Mutating an antibody Fv against a 3'-5' exonuclease

The target is a 3'-5' exonuclease from Lactobacillales: MKNKELIYWVDLTGPAVFDEIVRLTIMDINNNVLFNHTFNTKLVDWWYSDLNGIKPEETYNEQQFENYKNKIQTIFNHASKLITFNASTFFLEKQGINLINKQIIDLADPFRVAGDENDTIDNLCTYYGYKLPDNIYSRTGINYAKAINYCWHKMGSNRKA

The starting Fv, numbered sequentially along each chain, is: VH: QVQLVQSGAEVKKPGASVKVSCKASGYTFTDQSMHWVRQAPGQGLEWMGYILPFNGVTKYHQNFKDRVTMTRDTSISTAYMELSRLRSDDTAVYYCARINRKSGGQYAMDYWGQGTTVTVSS VL: DIVMSQSPSSLSASVGDRVTITCKSSQSLRVSLMGVYNLAWYQQKPGKSPKLLIYWASKLASGVPDRFSGSGSGTDFTLTISSLQPEDFATYYCQQVLLFVTFGQGTKLEIK

Co-folded model of the target and the binder:
Amino acid sequence: MKNKELIYWVDLTGPAVFDEIVRLTIMDINNNVLFNHTFNTKLVDWWYSDLNGIKPEETYNEQQFENYKNKIQTIFNHASKLITFNASTFFLEKQGINLINKQIIDLADPFRVAGDENDTIDNLCTYYGYKLPDNIYSRTGINYAKAINYCWHKMGSNRKA
Amino acid sequence: QVQLVQSGAEVKKPGASVKVSCKASGYTFTDQSMHWVRQAPGQGLEWMGYILPFNGVTKYHQNFKDRVTMTRDTSISTAYMELSRLRSDDTAVYYCARINRKSGGQYAMDYWGQGTTVTVSS
Amino acid sequence: DIVMSQSPSSLSASVGDRVTITCKSSQSLRVSLMGVYNLAWYQQKPGKSPKLLIYWASKLASGVPDRFSGSGSGTDFTLTISSLQPEDFATYYCQQVLLFVTFGQGTKLEIK
């Protein structure tokens, strides 16, 4: 029962190779929050600020990702399975997190396989009957992680063990 | 009014190093990423890597990883690319180019330096 | 790396012609959170730096004539010049920046 399966949510400054993680939330399947932090990226603005609802000035007093790197790694070390939505491991690995031998379950994958460009967390939540806050600036990493966990539970097949 | 001005042409022998400068003006140097691209005679464009001037973070293409160093001096808004252990096939024009990564940005190389010709011959 | 393949490698055309150049990526260039495609087009004349023409697959860069247009989605993208002018004879490159940065191999457009 030790954090064998974890939920994570990542917010980025943008989609490109030179972008960085601005928020990370990690939760167990019982909705216990294990990590929930926004990071100082030392940028005054970024492309995704209107998309993720995180204003750059809200991050100025936060610590950098590097300051949490060992804590984040320790949390992930206790898990064999990671559940997320539309969150490539590329940015975690680029920023120094080792995810070798982890099973990554991205709940956006069925949309990609079907070629469905409606692969948003909002559409996943609508399909399974989960309500996120309507205002994107009111949403938190915990809101998203709980949504992922709820939808994962509704998908059902992994719970038979 | 954005302008990237590079250092002048260089002639080098094999085994030497070259350091090309790129001075930025007309924008806040630390707000954008700076990329280096080279073009051998008659060939296409080859991306070498980037630097984030704000914090000095770099990422290099695998082909250059062990020979290239990208740095910057924020006090004079200047980026540098140094390529070591030069070979004749490093003869090329070397460009700096910025990518606008801010809100509303193009996520494309909207301004390029004029290019710096580096010739490597024995 | 994402491989970018342009077609044709070269072509000859006359002033006034409609010209189409294609770019195909080895994987989708979609930015799922934004519903856009990271694909840029550049023009390069001999001895000059590249010039940005199109970004986000279809958006015209500042100062670029409206005879240039970009279209496409997923892995397949097109640059179109609706009525070719003498100053349009150049080499054209496509580019993406999502996983590293890669350029297409280029398309040389020559006067017939």
């Amino acid at each position: 029962m030790k954090n064998k399966e974890l939920i994570y949510w990542v917010d980025l400054t943008g989609p490109a190779v030179f972008d960085e993680i601005v928020r990370l939330t990690i939760m167990d399947i019982n909705n216990n929050v294990l990590f929930n932090h926004t990071f100082n990226t030392k940028l005054v603005d970024w492309w995704y600020s209107d998309l993720n609802g995180i204003k750059p000035e809200e991050t100025y007093n936060e610590q950098q990702f590097e300051n949490y790197k060992n804590k984040i790694q320790t949390i992930f070390n206790h898990a064999s399975k990671l559940i997320t939505f539309n969150a490539s491991t590329f940015f975690l690995e680029k920023q120094g997190i080792n995810l070798i031998n982890k099973q990554i379950i991205d709940l956006a994958d069925p949309f990609r396989v079907a070629g469905d460009e409606n692969d948003t967390i909002d559409n996943l939540c609508t399909y399974y009957g989960y309500k996120l806050p309507d205002n994107i600036y009111s949403r938190t990493g915990i809101n998203y992680a709980k949504a992922i966990n709820y939808c994962w539970h509704k998908m059902g097949s992994n719970r038979k063990a | 009014q954005v302008q990237l001005v590079q250092s002048g042409a260089e002639v080098k022998k094999p085994g030497a190093s070259v350091k090309v400068s790129c001075k930025a003006s007309g924008y806040t140097f630390t707000d954008q990423s700076m990329h280096w691209v080279r073009q051998a005679p008659g060939q296409g464009l080859e991306w070498m890597g980037y630097i984030l001037p704000f914090n000095g973070v770099t990422k290099y293409h695998q082909n250059f990883k062990d020979r290239v160093t990208m740095t910057r001096d924020t006090s004079i808004s200047t980026a540098y690319m140094e390529l070591s252990r030069l070979r004749s096939d490093d003869t090329a024009v070397y460009y700096c180019a910025r990518i606008n990564r801010k809100s509303g940005g193009q996520y494309a190389m909207d301004y390029w330096g004029q290019g710096t010709t580096v010739t490597v011959s024995s | 790396d994402i491989v970018m393949s342009q077609s044709p490698s070269s072509l000859s055309a006359s002033v006034g012609d409609r010209v189409t150049i294609t770019c195909k990526s080895s994987q989708s260039l979609r930015v799922s959170l934004m519903g856009v495609y990271n694909l840029a087009w550049y023009q390069q004349k001999p001895g000059k730096s590249p010039k940005l023409l199109i970004y986000w697959a279809s958006k015209l860069a500042s100062g670029v004539p409206d005879r240039f247009s970009g279209s496409g989605s997923g892995t397949d993208f097109t640059l179109t010049i609706s009525s070719l002018q003498p100053e349009d004879f150049a080499t054209y490159y496509c580019q993406q920046v999502l996983l590293f940065v890669t350029f297409g191999q280029g398309t040389k457009l020559e006067i017939k």

All structures and outcomes here come from computation, not from measurement.

Step 1 makes H:F54→H (H: and L: mark the binder's heavy and light chains, and target residues have no prefix). This CDR-H2 phenylalanine rests on T41, K42 and L43. Our calculations indicate that the mutation strongly favors complex formation, and it is carried forward. Histidine stays against K42 and L43 and adds a hydrogen bond to E20, while H:S103 gains bonds to D45 and W46. A ring that can also hydrogen-bond seems to suit this partly polar patch.

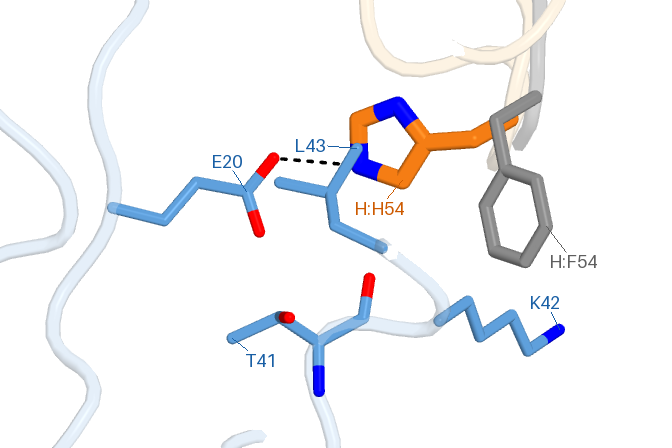
H:F54→H beside E20, T41, K42 and L43, with the old side chain gray, the new one orange and target residues blue. Each close-up shows one of several predicted models, with close polar atoms joined by dashes; only those that persist from model to model count as bonds in the text.

Step 2 tries H:R101→K in CDR-H3. The arginine forms a salt bridge with D19, hydrogen-bonds to T13 and touches F18 and L43, and its backbone pairs with that of W47. The mutation is predicted to have essentially no effect on binding, so arginine stays. Lysine retains only the F18 and W47 contacts, suggesting that the others are dispensable while a positive charge remains.

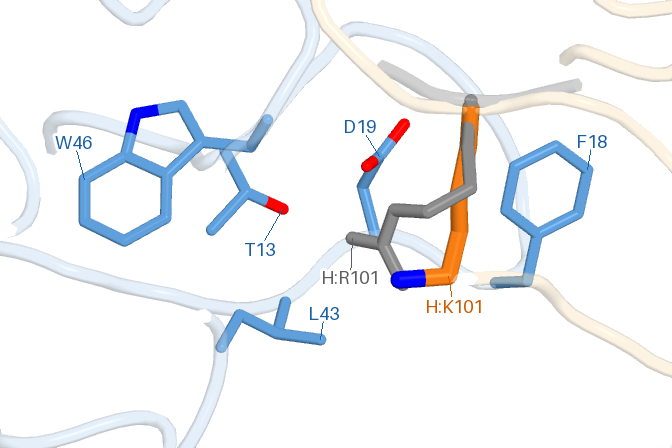
H:R101→K with T13, F18, D19 and L43.

Step 3 combines H:N55→T + H:Y107→N + L:R30→W. H:N55 hydrogen-bonds to E20, H:Y107 lies against P15, A16, F18, D19 and W47, and L:R30 forms salt bridges with E117 and D119. In silico, affinity falls far below that of the best design so far, and the variant is dropped. No reliable bound arrangement emerges. Losing a broad aromatic contact and a complementary charge is a plausible cause, but no single mutation can be blamed.

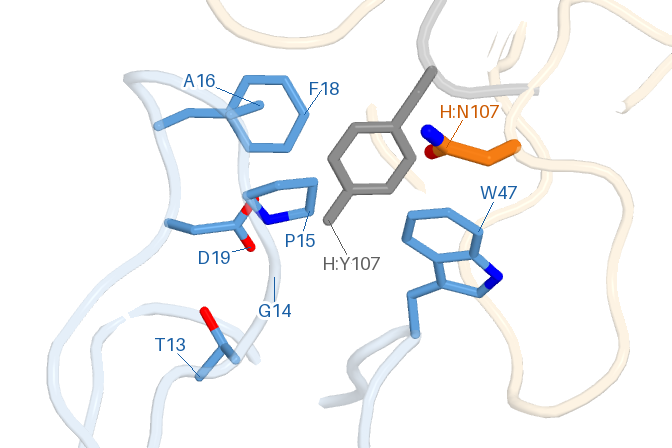
H:Y107→N with P15, A16, F18, D19 and W47.

Step 4 pairs H:Y50→Q + H:G104→M. The tyrosine covers V17 and F18 and hydrogen-bonds to K94 and the V17 backbone, while the glycine grazes W47. If the pair is applied, binding is expected to go down, so it is set aside. Glutamine preserves the V17 and F18 contacts but misses K94, H:H35 leaves F18, and methionine still only brushes W47. The tyrosine ring may help organize this patch, although the two mutations are not tested apart.

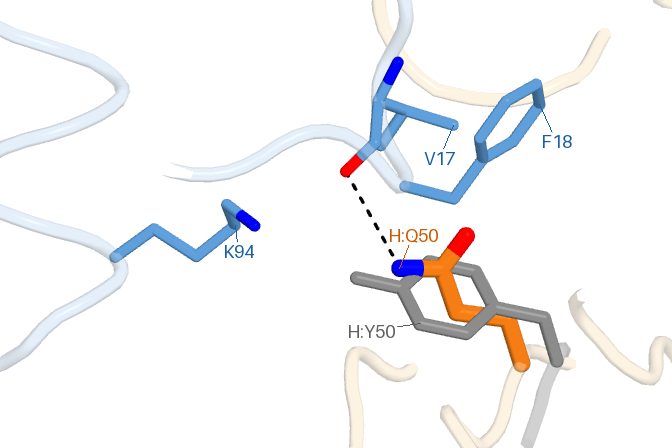
H:Y50→Q with V17, F18 and K94.

Step 5 assesses H:R101→L, replacing the arginine that pairs with D19. This variant's modelled binding is much weaker than that of the best design so far, and it is not kept. Leucine holds the same F18 and W47 contacts as lysine, which is tolerated. The likely difference is charge: near acidic D19 and D45, a positive side chain can help even without a persistent salt bridge.

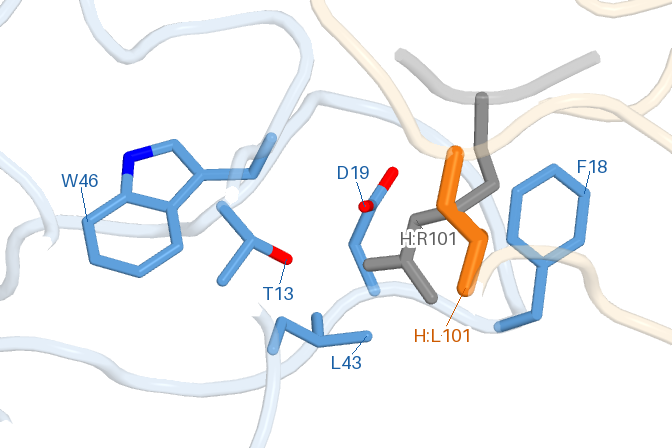
H:R101→L with T13, F18, D19 and L43.

Step 6 makes H:H54→N, where histidine bonds to E20 and leans on K42 and L43. With this mutation, the Fv is predicted to bind less strongly, so histidine remains. Asparagine keeps E20 and L43 and adds a bond to the T41 backbone, but loses K42. Hydrogen bonding alone apparently does not replace the packing of a ring.

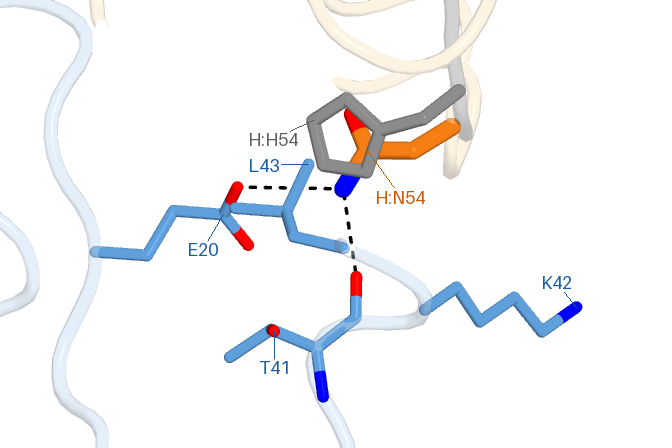
H:H54→N with E20, T41, K42 and L43.

Step 7 introduces H:S33→D + L:W56→S + L:V101→Y. The serine sits against F18, the tryptophan against W47, and the valine at the fringe of V17. Our calculations indicate that the combination strongly disfavors complex formation, and it is discarded. The Fv cannot be placed with confidence, so its new contacts are unknown. A charge beside F18, lost aromatic packing or crowding near V17 could each contribute.

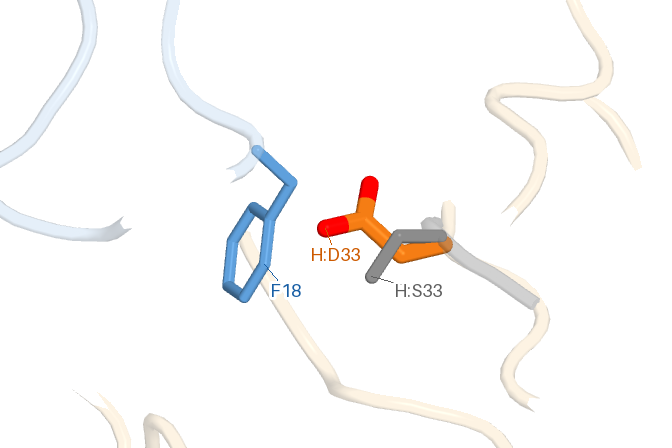
H:S33→D beside F18, with the variant laid onto the earlier design's pose.

Step 8 tests H:R101→F + L:L99→R, changing the partner of D19 and a CDR-L3 leucine that rests on F90. The pair is predicted to weaken binding and is left behind. Phenylalanine touches F18 and L43 but gives up D19 and T13, while the new arginine keeps F90 and hydrogen-bonds to S88. This fits a preference for positive charge at H:101, though the second mutation clouds the comparison.

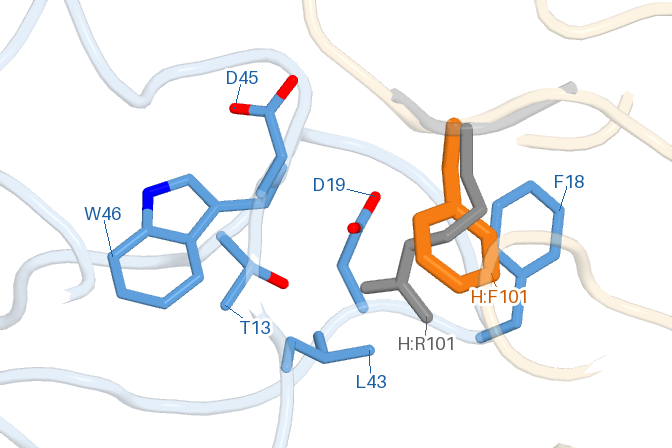
H:R101→F with F18, D19, L43 and D45.

Step 9 applies H:L52→K + H:K59→V + L:L98→V. H:L52 touches E20, H:K59 lies along V17 and F90, and L:L98 contacts P15 while its backbone bonds to that of V17. In silico, affinity declines sharply, and the best design so far stands. The new lysine reaches F18 and forms a salt bridge with E20, but sits near the positive K94. H:V59 only skims K94, and L:V98 loses the backbone bond. Repulsion and lost contacts may together outweigh the new salt bridge.

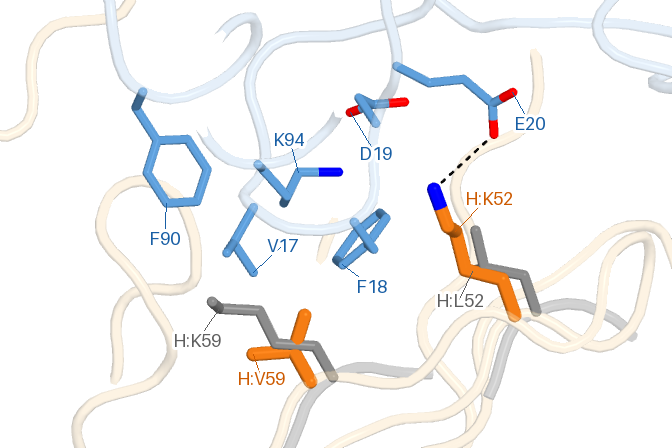
H:L52→K + H:K59→V with V17, F18, E20, F90 and K94.

Step 10 makes H:V57→D + H:K59→L in CDR-H2. The valine has no lasting target contact, and the lysine lies along V17 and F90. If both mutations are applied, binding is expected to go up, and they are carried forward. The contacts do not explain the gain, since aspartate finds no steady partner here and leucine hardly reaches V17. One possibility is that a less positive loop sits more comfortably near K42 and K94.

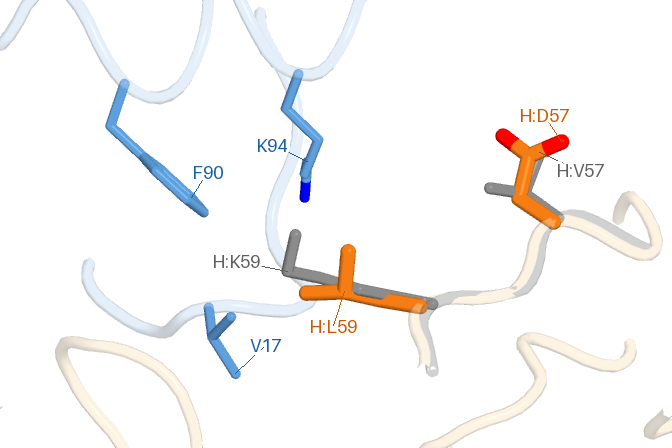
H:V57→D + H:K59→L with V17, F90 and K94.

Step 11 combines H:H54→F + L:L99→N + L:F100→W. The histidine now bonds to E20 and the T41 backbone and touches K42 and L43. L:L99 makes only glancing contact with F90, as L:F100 does with V17. This variant's computed binding is stronger than that of the best design so far, so all three mutations are kept. Both new light-chain residues settle against F90, the phenylalanine meets L43 and V44, and H:L52 gains F18 and L43, although H:Y50 loses its hydrogen bonds. Since histidine outperforms phenylalanine in step 1, the light-chain pair may be responsible, but this step cannot separate them.

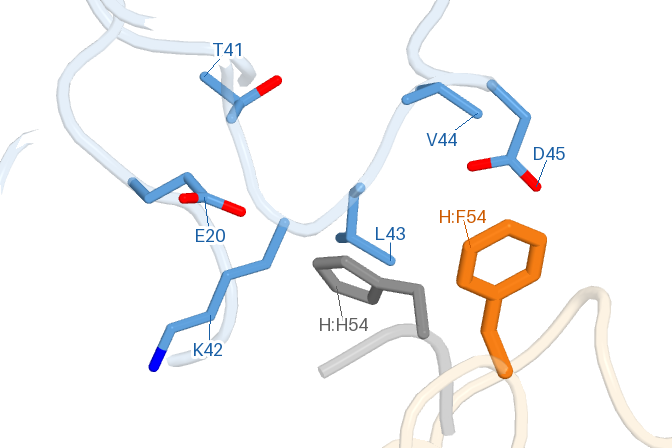
H:H54→F with E20, K42, L43 and V44.

Step 12 tries L:L33→I + L:Y37→N in CDR-L1. The leucine contacts Y48 and L51, and the tyrosine touches and hydrogen-bonds to E117. Mutated this way, the Fv is predicted to bind about as strongly, and the pair is not adopted. Isoleucine covers the same hydrophobic patch, whereas asparagine falls short of E117, hinting that this contact contributes little.

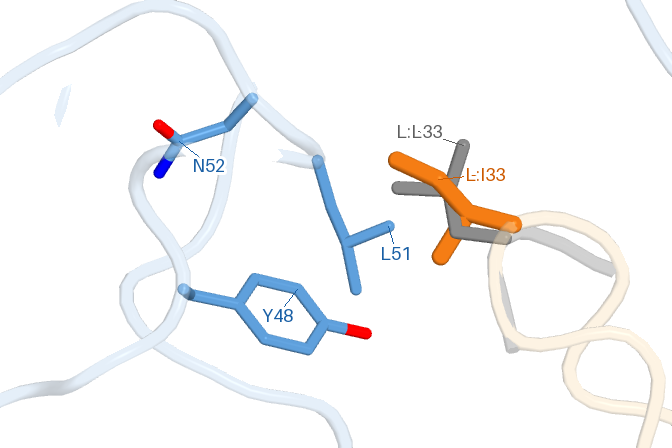
L:L33→I with Y48, L51 and N52.

Step 13 makes L:N99→L, returning leucine to the place where asparagine rests on F90. Our calculations indicate that this strongly disfavors complex formation, so asparagine stays. Leucine also touches F90, so the local contact does not explain the drop. Farther away, H:Y50 regains its hydrogen bonds and H:L52 leaves F18 and L43. Asparagine matters to the prediction in this background, perhaps by influencing how the whole Fv sits.

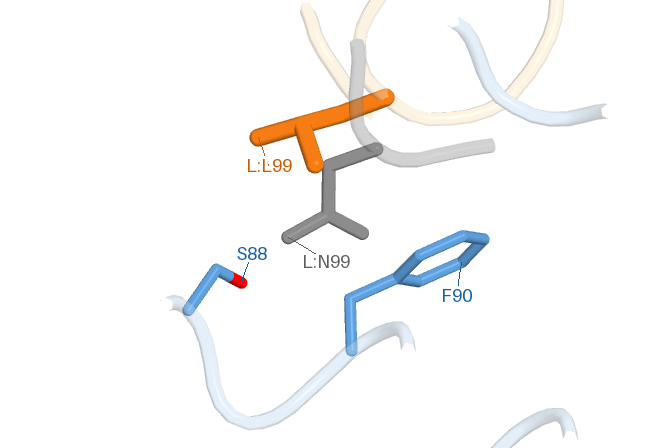
L:N99→L with S88 and F90.

Step 14 tests L:Y37→N alone, replacing the tyrosine that bonds to E117. The mutation has no appreciable effect on predicted binding and is not kept. Asparagine again has no steady partner, and L:R30 also loses contacts with E117. Together with step 12, this suggests that E117 is a minor anchor in this design.

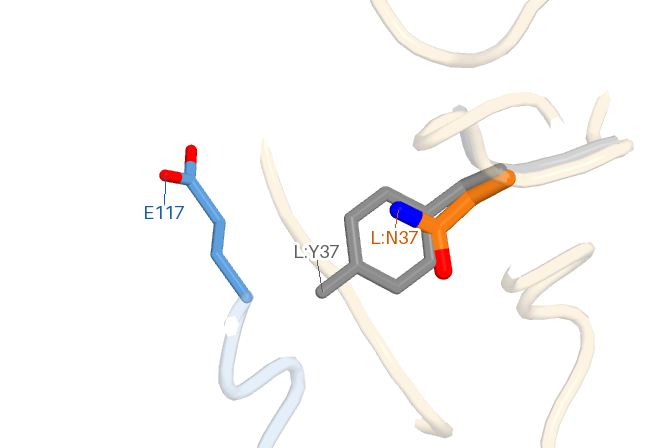
L:Y37→N with E117.

Step 15 makes H:Y107→D in CDR-H3, where tyrosine spans P15, A16, F18 and W47 and hydrogen-bonds to W47. In silico, affinity drops steeply, and tyrosine is retained. Aspartate only grazes P15, A16 and F18, and both H:R101 and H:S103 lose W47. A short, charged side chain probably cannot cover this nonpolar surface, a reading consistent with the asparagine variant in step 3.

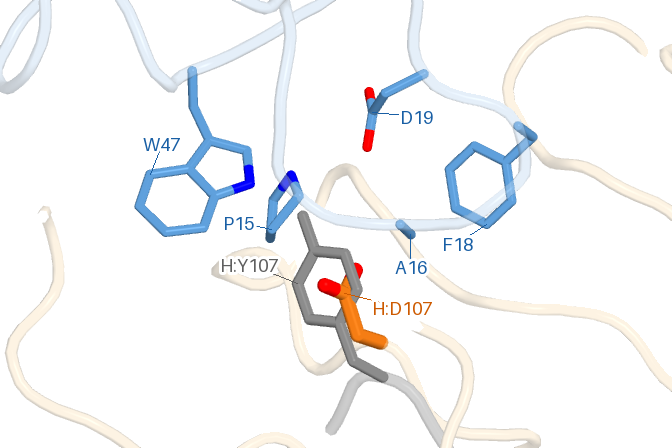
H:Y107→D with P15, A16, F18, D19 and W47.

The best design overall comes from step 11 and is predicted to bind far better than the start. It carries H:V57→D + H:K59→L + L:L99→N + L:F100→W, with H:54 back at phenylalanine. In its confidently modelled interface, H:D57 forms a salt bridge with K42 and H:L59 lies against K94.

Its sequence is: VH: QVQLVQSGAEVKKPGASVKVSCKASGYTFTDQSMHWVRQAPGQGLEWMGYILPFNGDTLYHQNFKDRVTMTRDTSISTAYMELSRLRSDDTAVYYCARINRKSGGQYAMDYWGQGTTVTVSS VL: DIVMSQSPSSLSASVGDRVTITCKSSQSLRVSLMGVYNLAWYQQKPGKSPKLLIYWASKLASGVPDRFSGSGSGTDFTLTISSLQPEDFATYYCQQVLNWVTFGQGTKLEIK

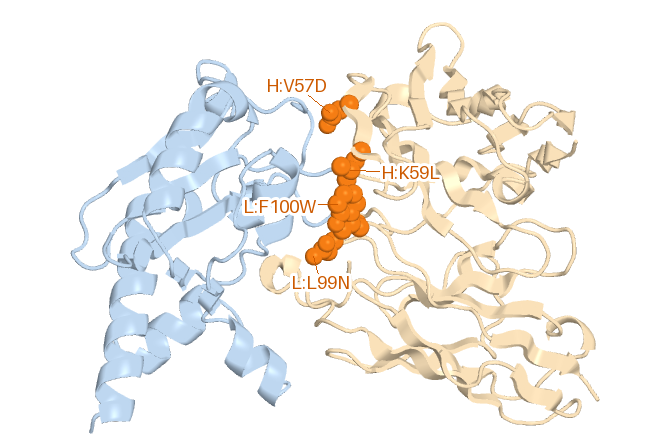
The final complex, with the target pale blue, the binder pale orange and side chains that differ from the start as orange spheres.

Against this target, the predictions favor a binder that covers the nonpolar loop from P15 to F18 and nearby W47. That calls for a large aromatic residue at H:107, with H:S33, H:Y50 and L:L98 best left in place, though those three are changed only in combinations. H:101 prefers a positive side chain, arginine or lysine, near D19 and D45. Against F90, the favored pairing is asparagine at L:99 with tryptophan at L:100. In CDR-H2, the predictions favor aspartate at H:57 together with leucine at H:59, and a ring at H:54, where histidine leads when compared on its own. L:Y37 appears replaceable. The changes to avoid are neutralizing H:101, putting a small polar residue at H:107, restoring leucine beside L:W100 and, more tentatively, placing charge against F18 or positive charge near K94.